# Reading the interface of a minibinder for a chorismate mutase domain

The target is a chorismate mutase domain-containing protein from Peptostreptococcaceae, possibly just one domain of it: MDRLINYRDKINEIDLKIVELLEERCELSTLIGNYKRERNLPVQDIKREQVVMSNVNKNIKNPKYKEALEKIFAVIINVSKMFQY

The starting binder has 92 residues: SEDEEEVERVRSAVQQIGLFRLMEKIFAERILTDPDITFQGVEGFAKDLEQNVEQLIEKFGDVPETRAVRREAGRVIRTIKRLYERVQRRRQ

Folding the sequences together gives this model.
Amino acid sequence: MDRLINYRDKINEIDLKIVELLEERCELSTLIGNYKRERNLPVQDIKREQVVMSNVNKNIKNPKYKEALEKIFAVIINVSKMFQY
Amino acid sequence: SEDEEEVERVRSAVQQIGLFRLMEKIFAERILTDPDITFQGVEGFAKDLEQNVEQLIEKFGDVPETRAVRREAGRVIRTIKRLYERVQRRRQ
Repeated sequence: MDRLINYRDKINEIDLKIVELLEERCELSTLIGNYKRERNLPVQDIKREQVVMSNVNKNIKNPKYKEALEKIFAVIINVSKMFQY
Repeated sequence: SEDEEEVERVRSAVQQIGLFRLMEKIFAERILTDPDITFQGVEGFAKDLEQNVEQLIEKFGDVPETRAVRREAGRVIRTIKRLYERVQRRRQ
């Protein structure tokens, strides 16, 4: 039981960091949207999204998690992009 | 191989449909709560979903899986445009 409580405490700490980073990422997405509107640029940039996913993949060290992390980042990219419209 | 291509095609279509549905939920909430969203923003959203469909068709062809993705994009776009129109009427 003590090991399980300890693992959950560590996950809770990690989750707080993830929330902070994701919120910061969404704020930057909003600022990027403002920039795009000022310059009449399209919101979606498929080549840029491919670069982002490539960078994510290059930094995945454990291949066991590759598919899961790819799916998570696909959601992150597409959800945060909604703040740019 | 053709088996690997078929698996990739199905996986990509399922993923894209799921993403469209999630994007729909988030953008709908923005339309309901953010008065600064414009018709041009909604049209840009529609164009971008159509672009996602065209990318899949370019990669896999006009097949049942990509046609399903096109249908879902169409449904999402119609839902978002109807919501925007309803919200704009309420604000007049």

The site combines a largely hydrophobic helical stretch of the target, including A74, V75, N78, V79, M82 and F83, with nearby I46 and the loop residues Q44 and Y85. Binder helix 1 lies along that stretch, while helix 2 meets target Q44, I46, M82 and Y85.

All structures and outcomes here are computed predictions, untested by experiment. Each variant is built from and compared with the working design, the best so far.

## 1. D48A/N52S

Binder D48 hydrogen-bonds to target Y85 and the backbone of Q44, and binder N52 also bonds to Q44. Replacing both brings a large predicted loss. The binder can no longer be placed reliably, possibly because alanine lacks the carboxylate and serine has less reach than asparagine.

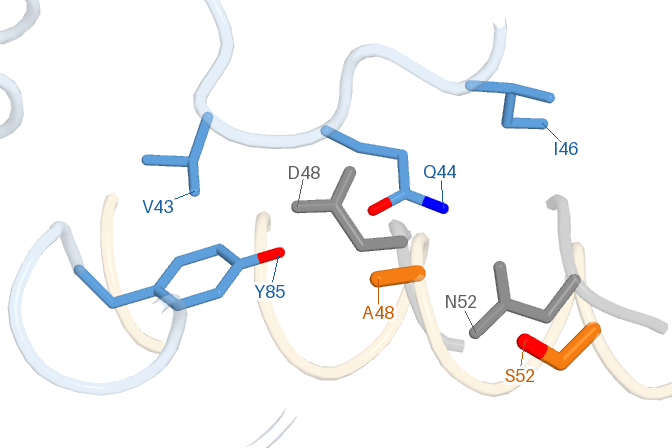
D48A/N52S, with old side chains in gray, new ones in orange and target V43, Q44, I46 and Y85 in blue. Throughout, dashed lines are the polar contacts of just the one model drawn; some don't hold up in repeat predictions, and the text doesn't count them.

## 2. F27R/Q55I

Binder F27 rests against target M82 and Y85, and binder Q55 against target I46. The predicted loss is large, and no dependable binding arrangement emerges. Putting a charge on a hydrophobic patch is a plausible cause, though Q55I may contribute.

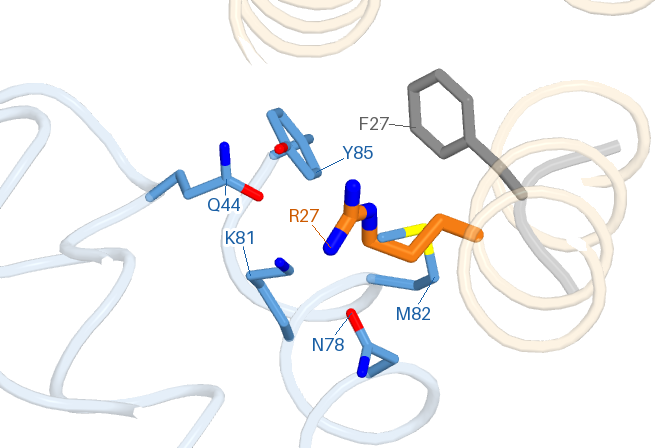
F27R laid onto the earlier design's pose, near target N78, K81, M82 and Y85.

## 3. I31V/N52R

Binder I31 has no lasting target contact, while N52 hydrogen-bonds to target Q44. This pair gives a large predicted loss. R52 keeps the bond and forms a salt bridge with target E49, but sits near the like charge of target K81; binder L19 also loses target N78. Repulsion or added bulk may outweigh the new bridge.

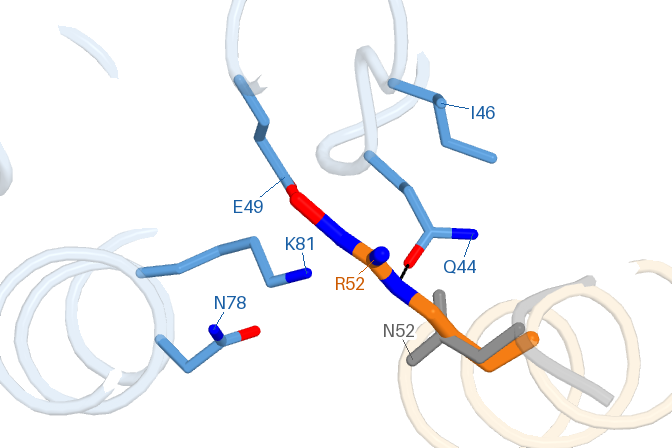
N52R among target Q44, I46, E49, N78 and K81.

## 4. L19F/N52T

Binder L19 lies against target A74, V75 and N78, and binder N52 bonds to target Q44. A predicted loss follows. Both new residues keep those partners, but binder F27 loses target M82, suggesting that the substitutions shift the fit further along the site.

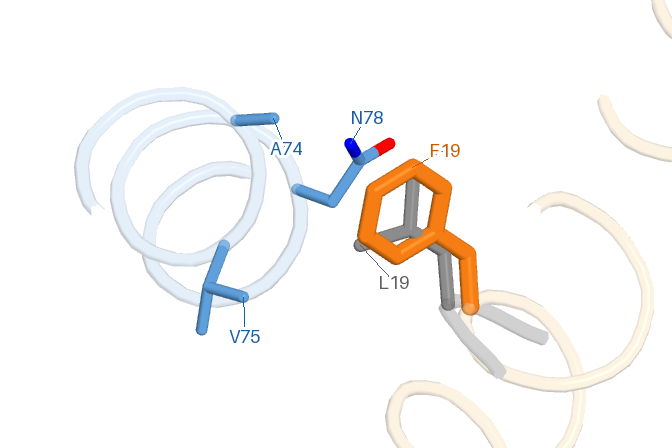
L19F beside target A74, V75 and N78.

## 5. G41D/Q51E

Binder G41 grazes target Y85, while binder Q51 bonds to target Q44 and touches I46. The result is a large predicted loss. Yet D41 now rests against Y85 and E51 retains both partners, so the contacts do not explain it. Partly burying new negative charges may be costly.

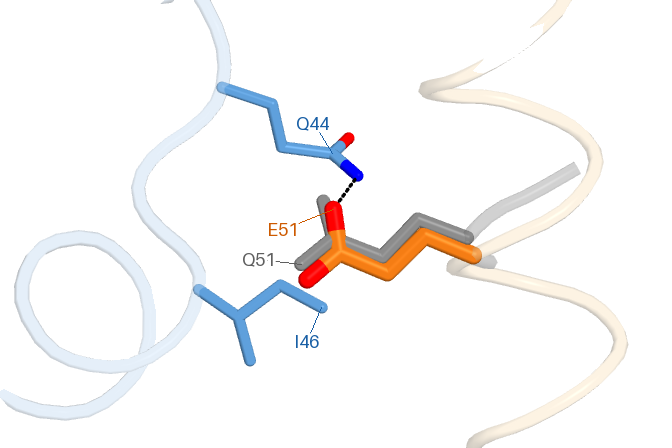
Q51E with target Q44 and I46.

## 6. Q15D/G44A

Binder Q15 only brushes target K71 and A74, as binder G44 does target Y85. The variant yields a predicted gain and becomes the working design. D15 forms a salt bridge with K71, and A44 settles against Y85. Alanine also generally favors a helix more than glycine does. Either substitution, or both, could be responsible.

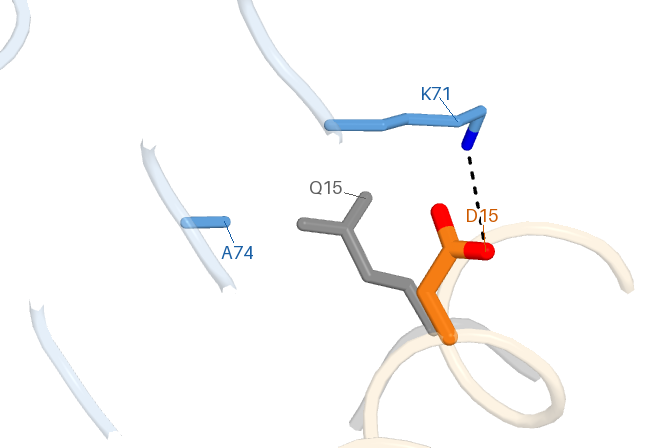
Q15D beside target K71 and A74.

## 7. I37V/L56E

Neither binder I37, in a loop, nor L56, in helix 2, consistently touches the target. Changing them produces a predicted loss. The new residues make no steady contact either, so any cause is probably indirect, perhaps involving the binder's own fold.

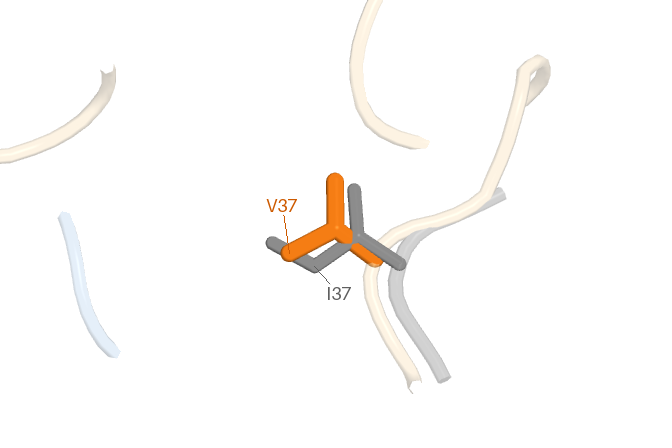
I37V, with no target residue close enough to draw.

## 8. L19F/I26K/R30K/D48E

Binder L19 touches target V75 and N78, and binder I26 covers target V79 and M82. Binder R30, near target R37, contacts F83 and bonds to the backbone of M82 and Y85; binder D48 holds target Q44 and Y85. Together the substitutions cause a large predicted loss, leaving the binder's placement uncertain. Lysine on a hydrophobic patch is one suspect, and glutamate's extra length at position 48 another.

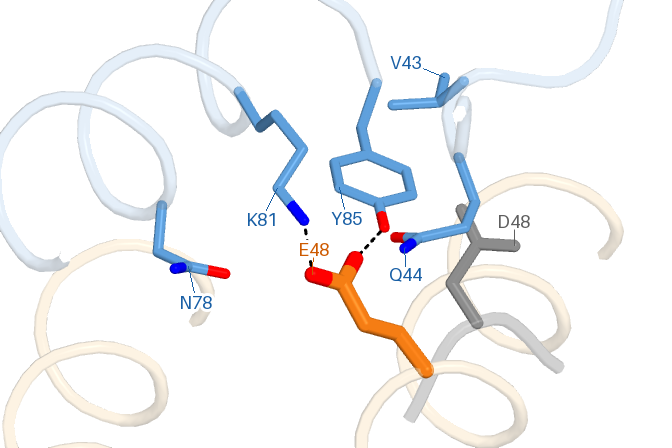
D48E with target V43, Q44, N78, K81 and Y85.

## 9. I26V/L32R/I37V/F39E

Binder I26 contacts target V79 and M82, whereas binder L32, I37 and F39 have no regular target partner. Here there is a predicted gain, and all four substitutions enter the working design. V26 keeps the same partners and the others acquire none, so contacts leave the gain unexplained. The charged R32 and E39 may suit the binder's surface better. I37V also appeared in the loss of variant 7, leaving its own effect unclear.

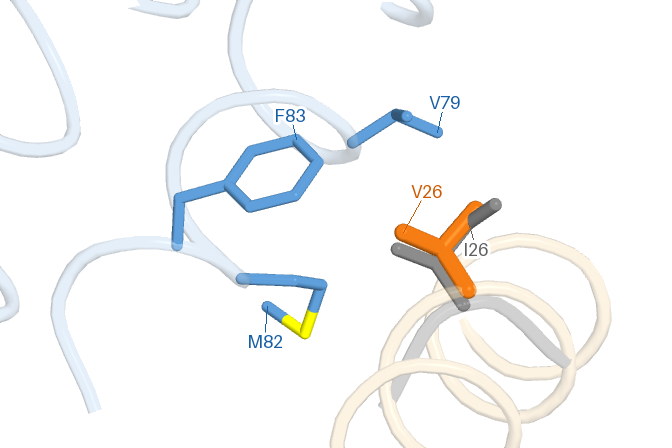
I26V against target V79, M82 and F83.

## 10. L19V/F45Q/D48W/Q51F

Binder L19 meets target A74, V75 and N78, and binder F45 meets target M82 and Y85. Binder D48 and Q51 both hydrogen-bond to target Q44. The variant suffers a large predicted loss, with no trustworthy model of the complex. It puts a polar group at a hydrophobic contact and bulky rings at polar ones, probably mismatching both regions.

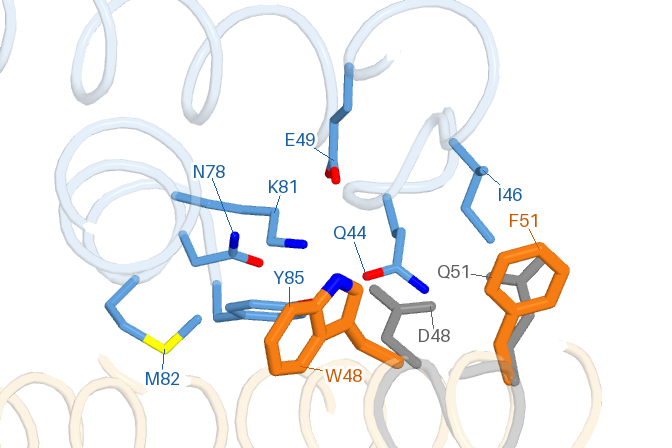
D48W/Q51F laid onto the earlier design's pose, near target Q44, I46 and Y85.

## 11. L19M/V26I/D48R/N52Y

Binder L19 and V26 line the target's hydrophobic stretch, while D48 bonds to target Q44 and Y85, and binder N52 to Q44. A large predicted loss results. M19 and I26 keep their partners, though binder L22 moves from target V75 to V79. R48 instead pairs with target E49, and Y52 bonds to target N78. These new links apparently cannot replace those to Q44 and Y85.

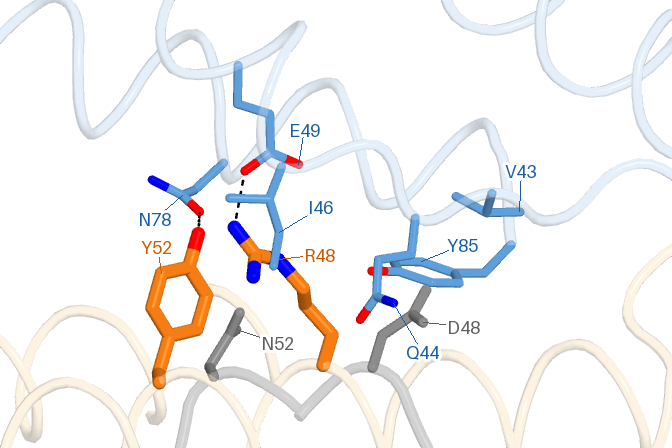
D48R/N52Y among target Q44, E49, N78 and Y85.

## 12. F27M/Q51S/N52E/Q55S

Binder F27 touches target M82 and Y85. On helix 2, Q51 and N52 bond to target Q44, and Q51 and Q55 touch target I46. The outcome is a predicted loss. The Q44 bonds survive and E52 gains a salt bridge with target K81, but M27 misses M82 and neither serine reaches I46. Reduced packing may outweigh the charge pairing.

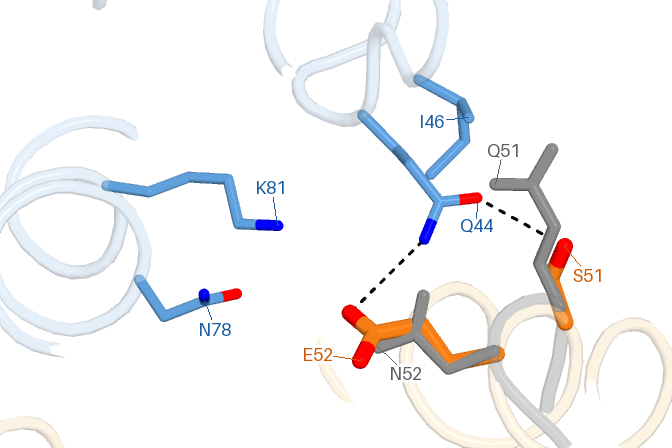
N52E/Q51S with target Q44, I46, N78 and K81.

## 13. E5A/E24Y

Binder E5 and E24, both in helix 1, lack persistent target contacts. The prediction is essentially unchanged, and neither substitution is kept. The new residues also stay off the target; binder V26 picks up target F83 without evident benefit.

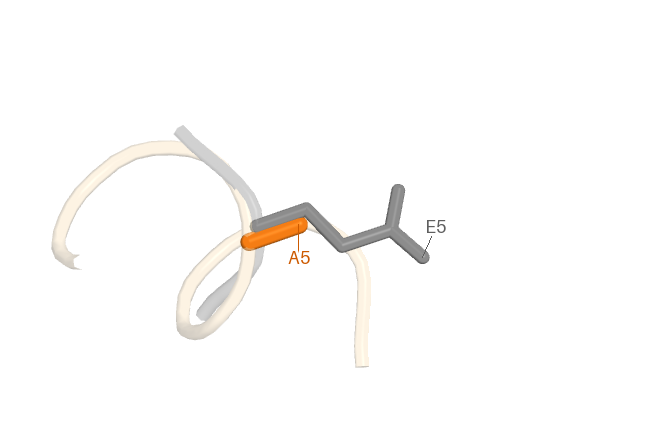
E5A, with no target residue near enough to show.

## 14. M23V/F27L/F45L/D48I

Binder M23 contacts target N78 and M82, binder F27 and F45 both meet target M82 and Y85, and binder D48 bonds to target Q44 and Y85. The predicted loss is large, and the model cannot settle on how the proteins meet. Shrinking the side chains around M82 while removing the carboxylate probably weakens packing and hydrogen bonding together.

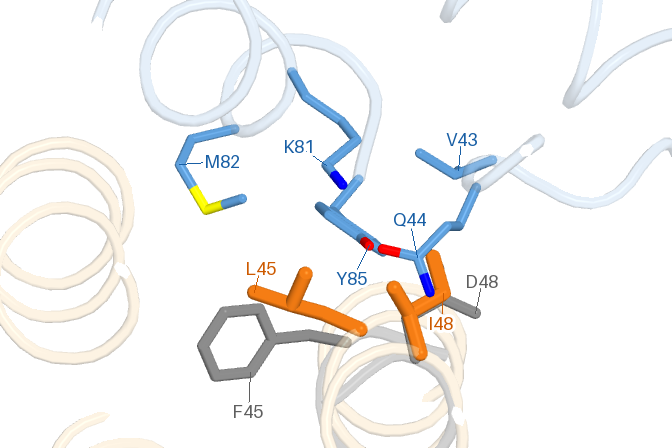
D48I/F45L laid onto the earlier design's pose, near target Q44, M82 and Y85.

## 15. E5A/F60Y

Binder E5 in helix 1 and F60 in helix 2 have no stable target partners. This variant comes out about level in the prediction, so the working design stands. A5 and Y60 make no steady contacts either, consistent with tolerant positions outside the interface.

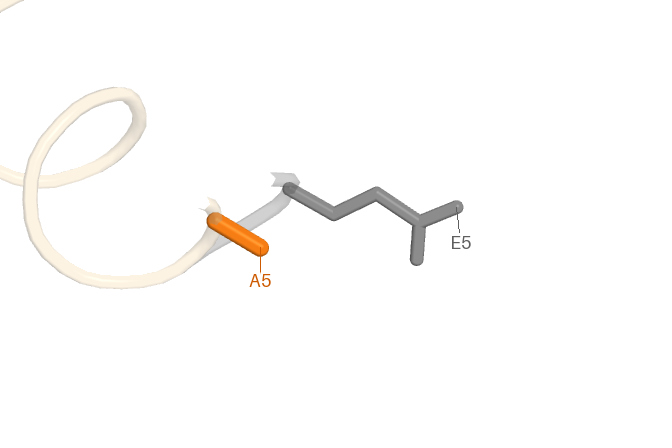
E5A, with no target residue within drawing distance.

## 16. L19F/F45I

Binder L19 sits against target A74, V75 and N78, while binder F45 spans target M82 and Y85. The pair leads to a predicted loss. F19 keeps its partners and binder V26 gains target F83, but I45 reaches only Y85. As in variant 4, L19F accompanies a lost M82 contact, so either could be the cause.

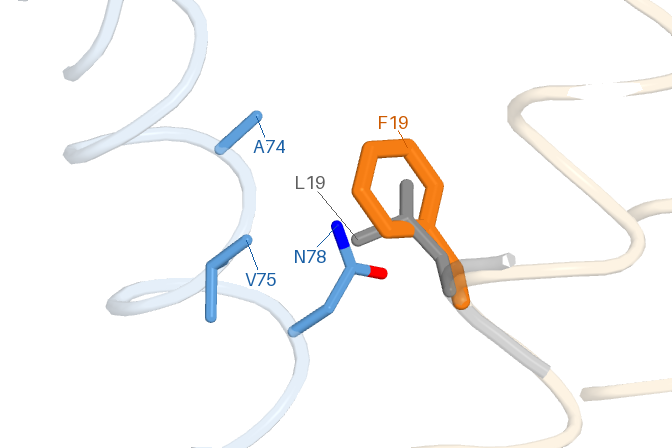
L19F next to target A74, V75 and N78.

## 17. V26A/F27Y/D48S/Q51M

Binder V26 touches target V79 and M82, and binder F27 touches target M82 and Y85. Binder D48 and Q51 bond to target Q44. Substituting all four gives a large predicted loss. Y27 keeps its partners and S48 still bonds to Y85, but neither S48 nor M51 bonds to Q44. Binder A26, M51 and L19 also lose target V79, I46 and N78, respectively. The damage may be cumulative.

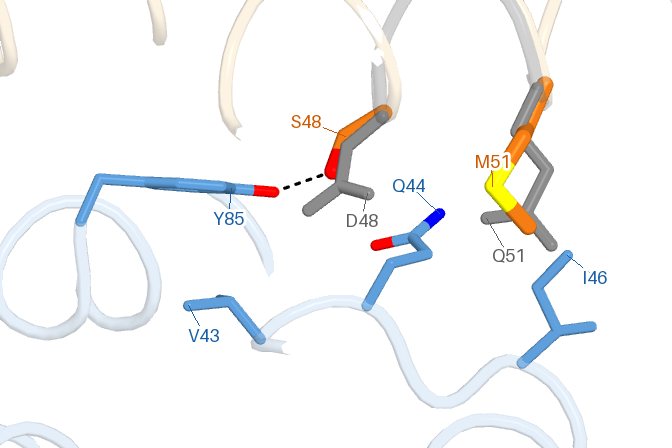
D48S/Q51M with target V43, Q44, I46 and Y85.

## 18. L19S/F27I/D48N/N52T

Binder L19 contacts target A74, V75 and N78, binder F27 contacts target M82 and Y85, and binder D48 and N52 bond to target Q44. The prediction shows a large loss. S19 trades its packing for a bond to N78, while I27 keeps its partners. N48 bonds to Q44 but loses the backbone and Y85 hydrogen bonds. Binder T52, Q51 and Q55 lose their contacts, suggesting that this part of helix 2 loosens from the target.

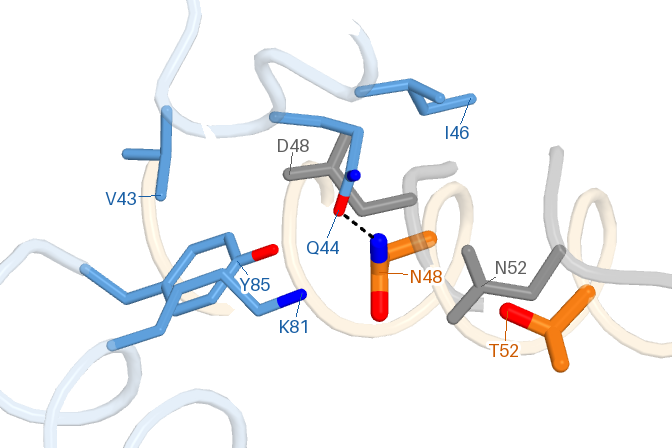
D48N/N52T with target Q44, I46, K81 and Y85.

## What the target wants

The best design, a predicted gain over the start, carries Q15D/I26V/L32R/I37V/F39E/G44A: SEDEEEVERVRSAVDQIGLFRLMEKVFAERIRTDPDVTEQGVEAFAKDLEQNVEQLIEKFGDVPETRAVRREAGRVIRTIKRLYERVQRRRQ

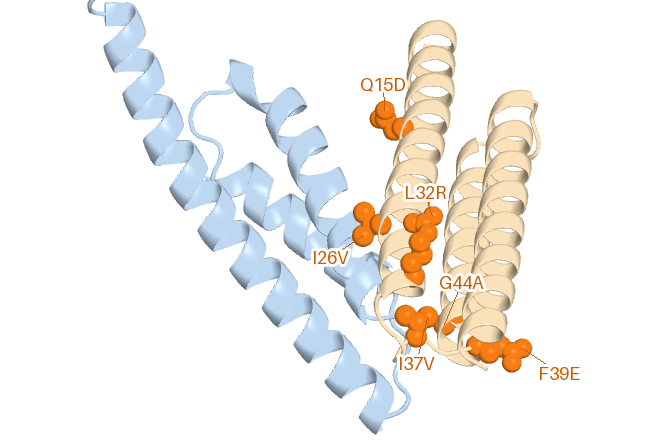
The final complex, with the target pale blue, the binder pale orange and side chains that differ from the start as orange spheres.

The predictions favor a hydrophobic face on binder helix 1, with L19, L22, M23 and V26 covering the target from A74 to M82. Aromatic binder F27 and F45 meet target M82 and Y85, and binder R30 bonds to the backbone there.

On helix 2, they favor D48, Q51 and N52 as hydrogen-bonding partners for target Q44, with binder Q51 and Q55 long enough to reach target I46. Every variant replacing D48 shows a large predicted loss, although none changes it alone.

The predicted gains preserve this core. One combines an acid at binder position 15, facing target K71, with alanine at 44, against target Y85; the other combines valine at 26 with substitutions outside the interface. The predictions argue against charges on the hydrophobic face, smaller replacements for the rings around target M82, and new salt bridges that come at the expense of existing contacts.